Side-chain swaps in a nanobody against a rosid 14-3-3 protein

The binder covers a largely helical surface of a 14-3-3 domain-containing protein from rosids, where aromatic and aliphatic side chains lie among lysines and arginines. All structures and outcomes described here come from computation, and none has been measured at the bench.

Target sequence: MANFSKERGNCVYVAKLAEQAERYDEMVDAMKKVAKLDVELSVEERNLFSVGYKNVVGSRRASWRILSSIEQKEESKGNELNVKRIRDYRHKVELELKGDYYRYLAEFKAGNEKKEVADQSLKSYQVFDGAYTKTVES

Starting nanobody: EVQLVESGGGLVQAGGSLRLSCAASGSDLDFLLSRWYRQAPGKQRELVASIFFSGSTEYVDSVKGRFTISRDNAENTLYLQMNSLKPEDTAVYYCWDLVSGDTLSEYWGQGTQVTVSS

Modelled complex:
Amino acid sequence: MANFSKERGNCVYVAKLAEQAERYDEMVDAMKKVAKLDVELSVEERNLFSVGYKNVVGSRRASWRILSSIEQKEESKGNELNVKRIRDYRHKVELELKGDYYRYLAEFKAGNEKKEVADQSLKSYQVFDGAYTKTVES
Amino acid sequence: EVQLVESGGGLVQAGGSLRLSCAASGSDLDFLLSRWYRQAPGKQRELVASIFFSGSTEYVDSVKGRFTISRDNAENTLYLQMNSLKPEDTAVYYCWDLVSGDTLSEYWGQGTQVTVSS
């Protein structure tokens, strides 16, 4: 238990540093390590995890909105091939987002509910990976 | 700050239909995922249907072809159209939303009773 307390404290501190440095992927990664050490997160830890994920998801939704703006511009120019290319890419971003918030939900769920949302996350990422032909890592 | 209010439940004969509504109050709501759950007497709460921000839907097998989840973003209202109702569908139905704001936050409605008589 002393090792878990020290490791937990280090991870929480790194998450706080990552937040200040605006490195939100690393912030989320640190809080995932904390979640693996304990079944239940403290109020502070849940807030750090939620803030980290809000920023990661927010960045990807911002990307989605940018792609929608680019699509409208290409459509107004009559660039039909580019419109299709943008729609395909935007769909891939939507699949990634779907996977991300199922993964977020899985971090707070337990038992059968956790298994269900984790499977939903995996299925979403598998459809996403099929579009890009990439290997999934656990 | 976000309040979810279900309506449209009631008593209906087997084979009938009901449309559940879940109105969300608040401004600038950014729904990432919306769901209907149900809880039958003596059972655990179970997922019924999901709709994503993109409009993609998923259903539990027992309701596929009979239930339709939809969302009206202009009205901030989630719907569940329930057709060909069976006594097994008797439960309290709950709406649930994942909303992006200062953090990612889950919200639950209070529930609405659906009773299907044989």

Numbering is sequential along each chain and follows no antibody scheme. At the outset, the binder's CDR1 lies against target Arg61 and Tyr101, CDR2 meets Trp64 and the stretch from Leu97 to Tyr102, and CDR3 reaches Ser50, Tyr53, Lys54, Tyr104 and Leu105. Each step makes one swap in the binder and is compared with the parent sequence, the best design up to that point.

1. Swapping Gly101 to Asp in CDR3 leaves predicted binding essentially unchanged. Both residues hydrogen bond to target Lys54 through the backbone, and the added carboxylate forms no salt bridge. The parent sequence stays.

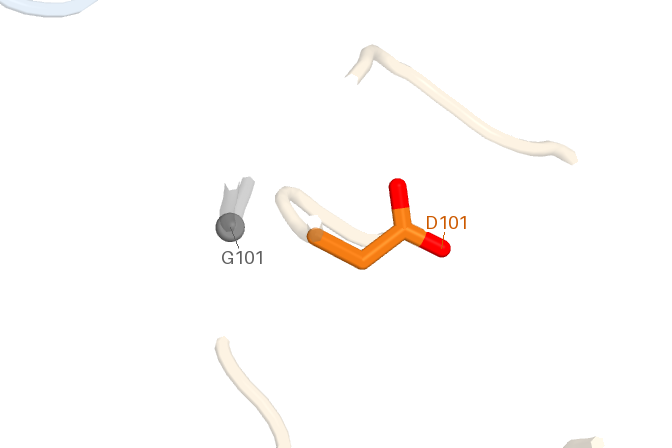
Gly101 to Asp, with no target residue near enough to draw; close-ups show the old side chain in gray, the new in orange and target residues in blue. Only one of the repeated predictions is pictured each time, with dashes for its possible hydrogen bonds; a bond that most other predictions lack is treated as absent in the text.

2. With Trp96 to Phe in CDR3, predicted binding is stronger. Either ring rests on target Leu105, but binder Leu98 and Glu106 now pack against target Tyr104, while Glu106 gives up its salt bridge to target Lys109. The smaller ring may let its neighbours settle closer. Phe96 enters the parent sequence.

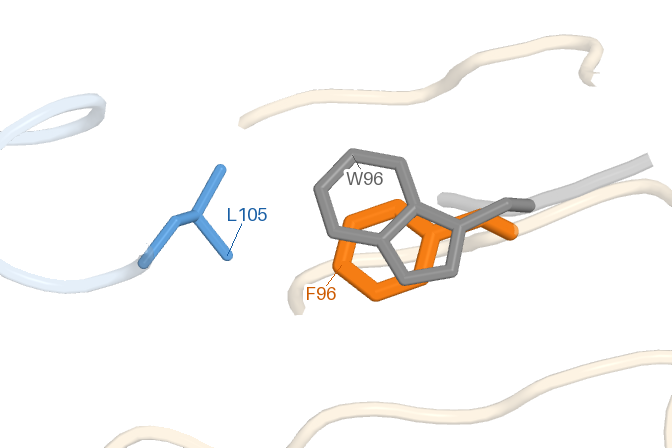
Trp96 to Phe, with target Leu105.

3. Leu32 to Asp in CDR1 gives a much better predicted binder. Leucine packs against target Val57, Arg61 and Tyr101. Aspartate loses Val57 but keeps the other two, adding a salt bridge to Arg61 and a hydrogen bond to Tyr101. The binder shifts, and its Ser54 gains a hydrogen bond to target Glu94. A carboxylate probably suits this site because it satisfies polar groups that leucine can only lean on. Asp32 is carried forward alongside Phe96.

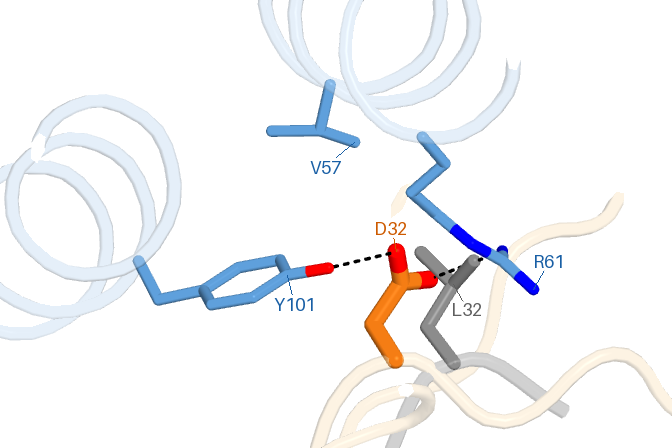
Leu32 to Asp, with target Val57, Arg61 and Tyr101.

4. Thr103 to Asp in CDR3 reduces predicted binding. Threonine packs against target Ser50, and aspartate, in a shifted pose, reaches Val51 as well. The extra contact may come at the price of holding an unpaired charge beside a nonpolar side chain. Thr103 remains.

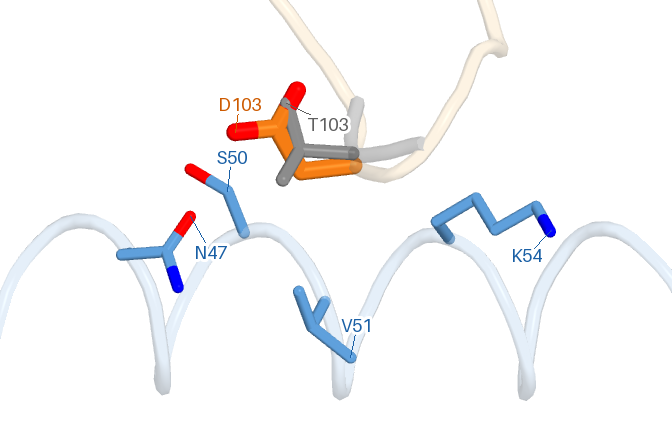
Thr103 to Asp, with target Asn47, Ser50, Val51 and Lys54 and the old binder overlaid on the new pose.

5. When Asp32 is swapped to Ser, predicted binding is much weaker. Serine only grazes target Tyr101, losing both the hydrogen bond and the salt bridge to target Arg61. The binder moves, and its Asp30 and Phe53 also leave Arg61. New packing of binder Phe31 against target Arg61, Trp64 and Arg65 does not compensate. Being small and polar appears insufficient here, and the parent sequence keeps Asp32.

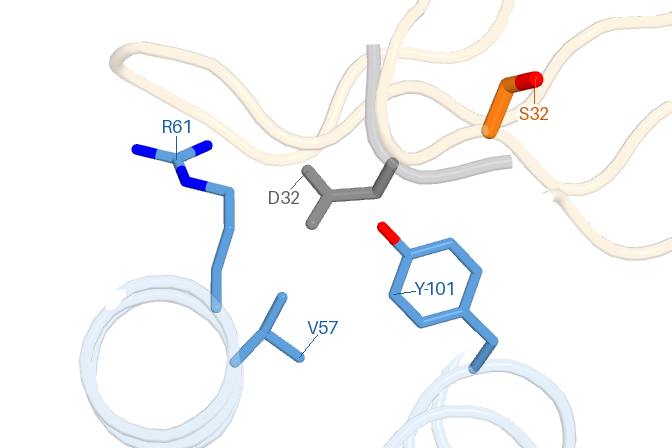
Asp32 to Ser, with target Val57, Arg61 and Tyr101.

6. Leu98 to Gly in CDR3 makes a far poorer predicted binder. Leucine lies against target Tyr101 and Tyr104, whereas the glycine variant cannot be placed reliably, so its contacts are unknown. Losing the nonpolar bulk between the tyrosines, or loosening the loop, could account for this. Leu98 is retained.

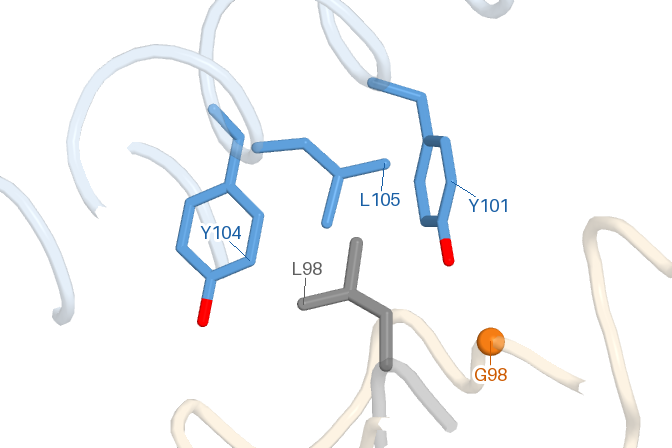
Leu98 to Gly, with target Tyr101, Tyr104 and Leu105.

7. Predicted binding is greatly reduced by Phe53 to Val in CDR2. The ring spans target Arg61, Trp64 and Leu97, while valine reaches only Arg61. As the pose changes, binder Asp32 stops packing against Arg61 and binder Ser54 loses its bond to target Glu94. Valine is hydrophobic too, but seems too short to fill the site. The swap is discarded.

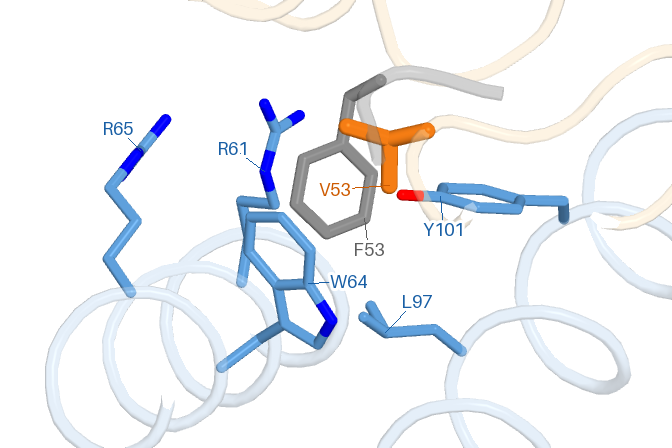
Phe53 to Val, with target Arg61, Trp64, Arg65, Leu97 and Tyr101.

8. Ser56 to Trp in CDR2 makes little difference to predicted binding. A hydrogen bond to target Lys98 gives way to packing against target Glu94, Leu95 and Lys98. The binder shifts, bringing its Phe53 onto target Tyr101 and breaking the bond between its Ser54 and Glu94. Gains and losses may roughly cancel, and Ser56 stays.

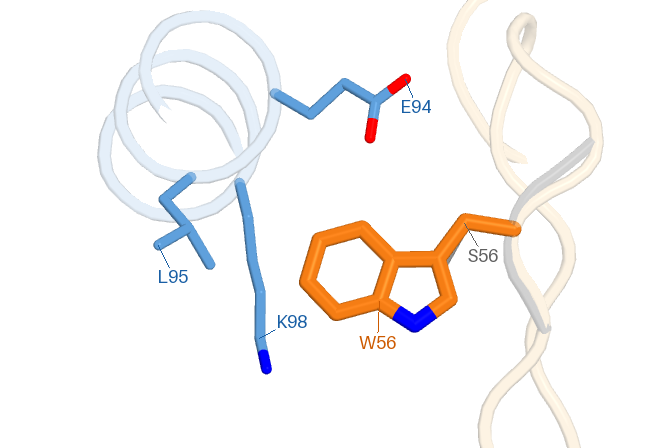
Ser56 to Trp, with target Glu94, Leu95 and Lys98 and the old binder overlaid on the new pose.

9. After Asp102 to Gln in CDR3, predicted binding is about the same. Both side chains merely brush target Val51 and Lys54, so the lost charge probably contributed little. The parent sequence stands.

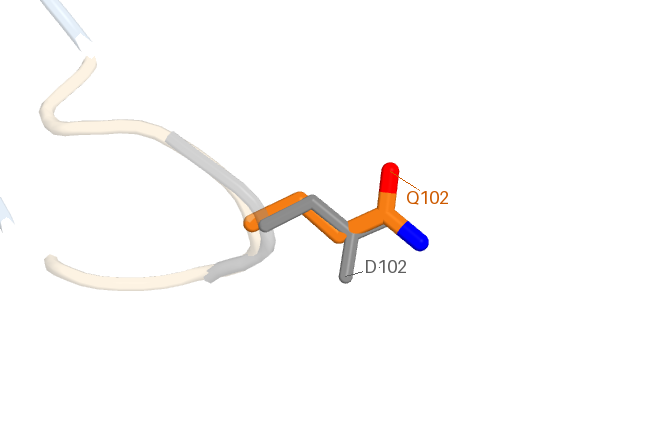
Asp102 to Gln, with no target residue near enough to draw.

10. Ser54 to Gln in CDR2 yields a comparable predicted binder. Glutamine keeps serine's packing against target Trp64 but rests on target Glu94 without the hydrogen bond. In the altered pose, binder Glu58 packs against target Lys98, binder Ser56 loses its bond to that lysine, and binder Glu106 leaves target Phe108. The Glu94 bond thus appears dispensable. The swap is not adopted.

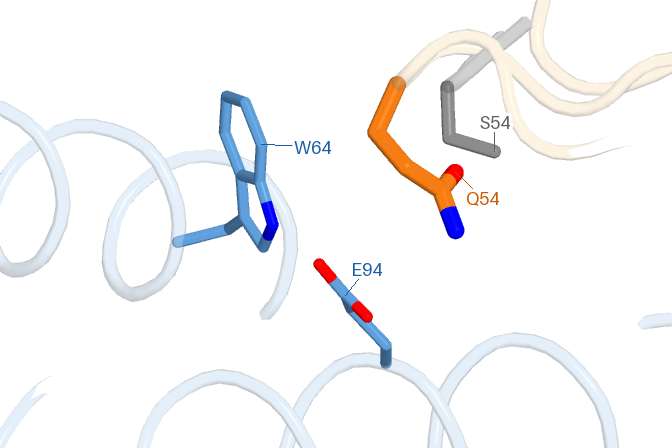
Ser54 to Gln, with target Trp64 and Glu94.

11. With Phe52 to Trp in CDR2, predicted binding is far weaker. Both rings contact target Lys98, Tyr101 and Tyr102, but the binder is displaced. Although its Leu104 gains target Tyr101, its Phe96 loses target Leu105 and its Glu106 loses target Tyr104 and Phe108. The larger ring plausibly levers part of CDR3 away from the surface. Phe52 is kept.

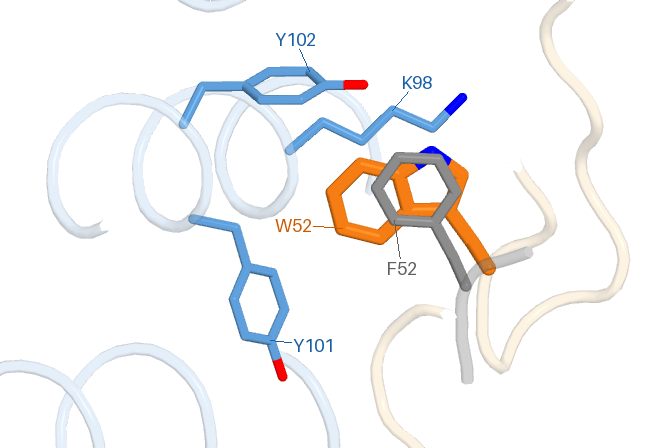
Phe52 to Trp, with target Lys98, Tyr101 and Tyr102.

12. Thr103 to Gln leaves predicted binding much as it was. Like aspartate in step 4, glutamine shifts the pose and adds target Val51 to the Ser50 contact. The neutral amide is tolerated, which suggests that the earlier penalty arose from charge, though the two also differ in length. The parent sequence keeps threonine.

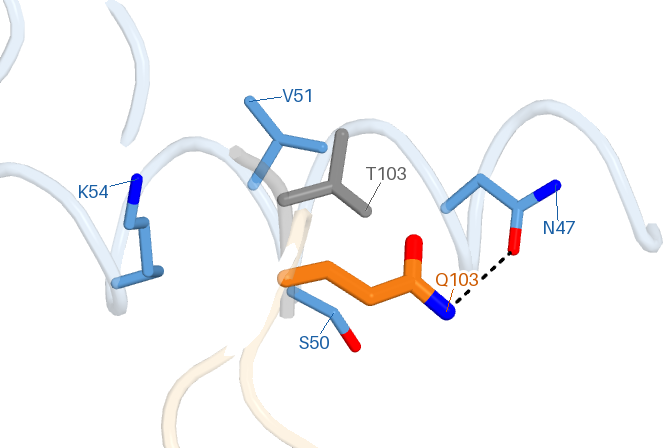
Thr103 to Gln, with target Asn47, Ser50, Val51 and Lys54.

13. Glu58 to Gln in CDR2 produces a poorer predicted binder. The pose shifts, and the hydrogen bond to target Tyr102 survives while the salt bridge to target Lys98 is lost. Since the two side chains are nearly the same shape, the missing charge is the likely cause. Glu58 remains.

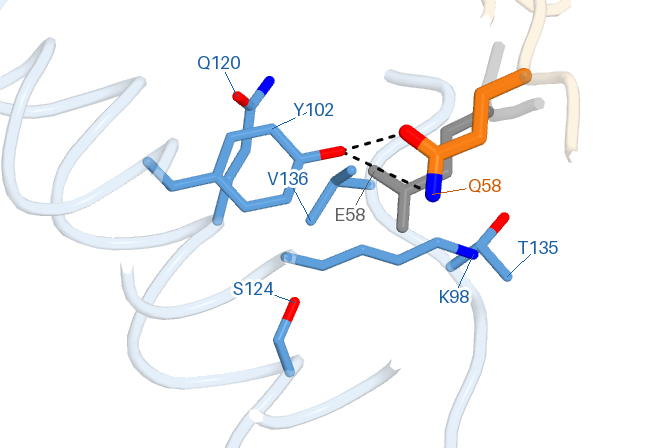
Glu58 to Gln, with nearby target residues including Lys98 and Tyr102.

14. Predicted binding is effectively unchanged by Ser56 to Tyr. Tyrosine makes only glancing contact with target Lys98, in place of serine's hydrogen bond, and binder Ser54 again loses its bond to target Glu94. Together with step 8, this suggests that neither bond counts for much. Serine is retained.

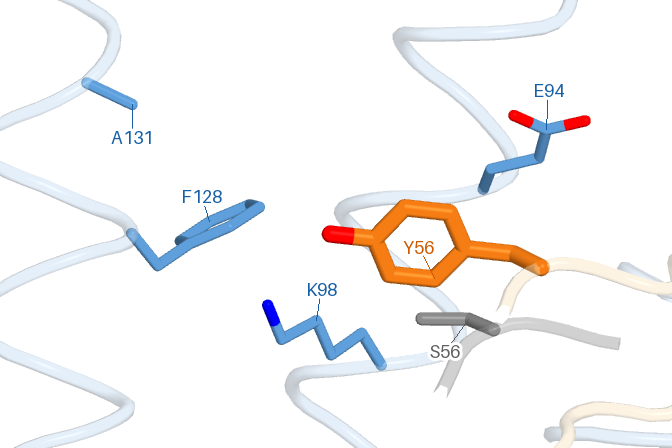
Ser56 to Tyr, with nearby target residues including Glu94 and Lys98.

15. Asp102 to Asn has no appreciable effect on predicted binding. Asparagine skims target Val51 and Lys54 just as aspartate and glutamine do, consistent with a position at the rim of the interface. The parent sequence is unaltered.

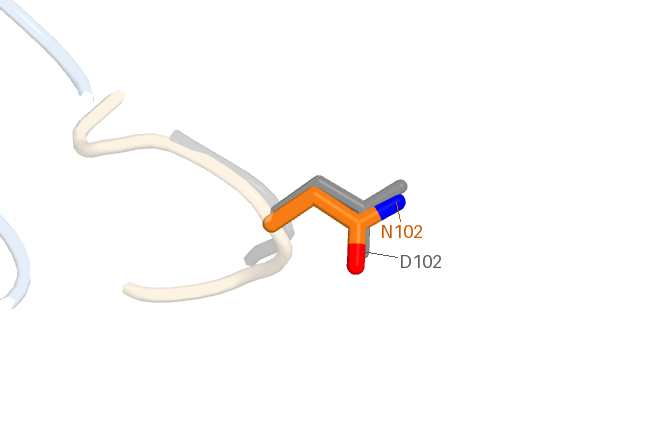
Asp102 to Asn, with no target residue near enough to draw.

16. Thr57 to Tyr in CDR2 gives a similar predicted binder. Neither residue holds a steady contact with the target. The pose moves, with binder Ser56 gaining a hydrogen bond to target Glu94 and binder Glu106 leaving target Tyr104, apparently to no net effect. Thr57 stays.

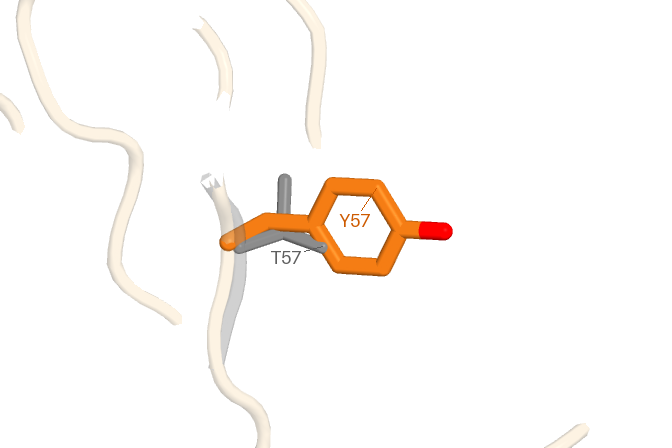
Thr57 to Tyr, with the old binder overlaid on the new pose and no target residue near enough to draw.

The best design overall is that of step 3, carrying Trp96 to Phe and Leu32 to Asp. Its predicted binding is much stronger than that of the starting nanobody, although the modelled interface is only moderately certain.

Final nanobody: EVQLVESGGGLVQAGGSLRLSCAASGSDLDFDLSRWYRQAPGKQRELVASIFFSGSTEYVDSVKGRFTISRDNAENTLYLQMNSLKPEDTAVYYCFDLVSGDTLSEYWGQGTQVTVSS

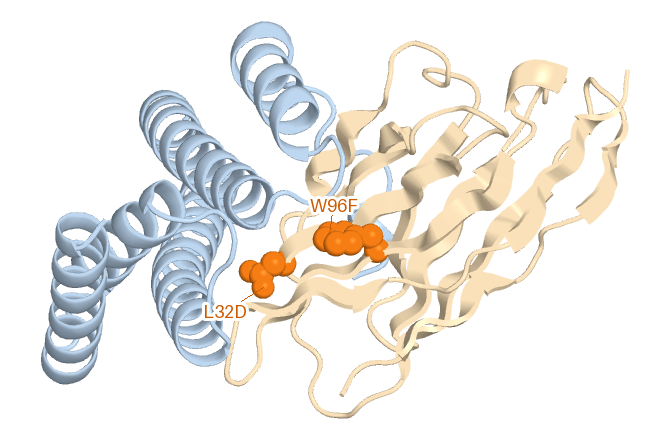
The whole final complex, with the target in pale blue, the binder in pale orange and the side chains that differ from the start as orange spheres.

Against this target, the predictions favor carboxylates that have a basic partner: binder Asp32 at target Arg61 and Tyr101, and binder Glu58 at target Lys98 and Tyr102. They also favor nonpolar side chains of fitting size, namely phenylalanine at binder positions 52, 53 and 96 and leucine at 98, covering target Trp64, Leu97, Tyr101, Tyr102, Tyr104 and Leu105. Binder Asp30, Leu104 and Glu106 also make contacts, but are never swapped, so their preferences are unknown. Positions 54, 56, 57, 101 and 102 tolerate the swaps tried without gaining from them. On the same predictions, a binder should avoid tryptophan at 52 or 96, shrinking the side chain at 53 or 98, removing the charge at 32 or 58, and placing aspartate at 103.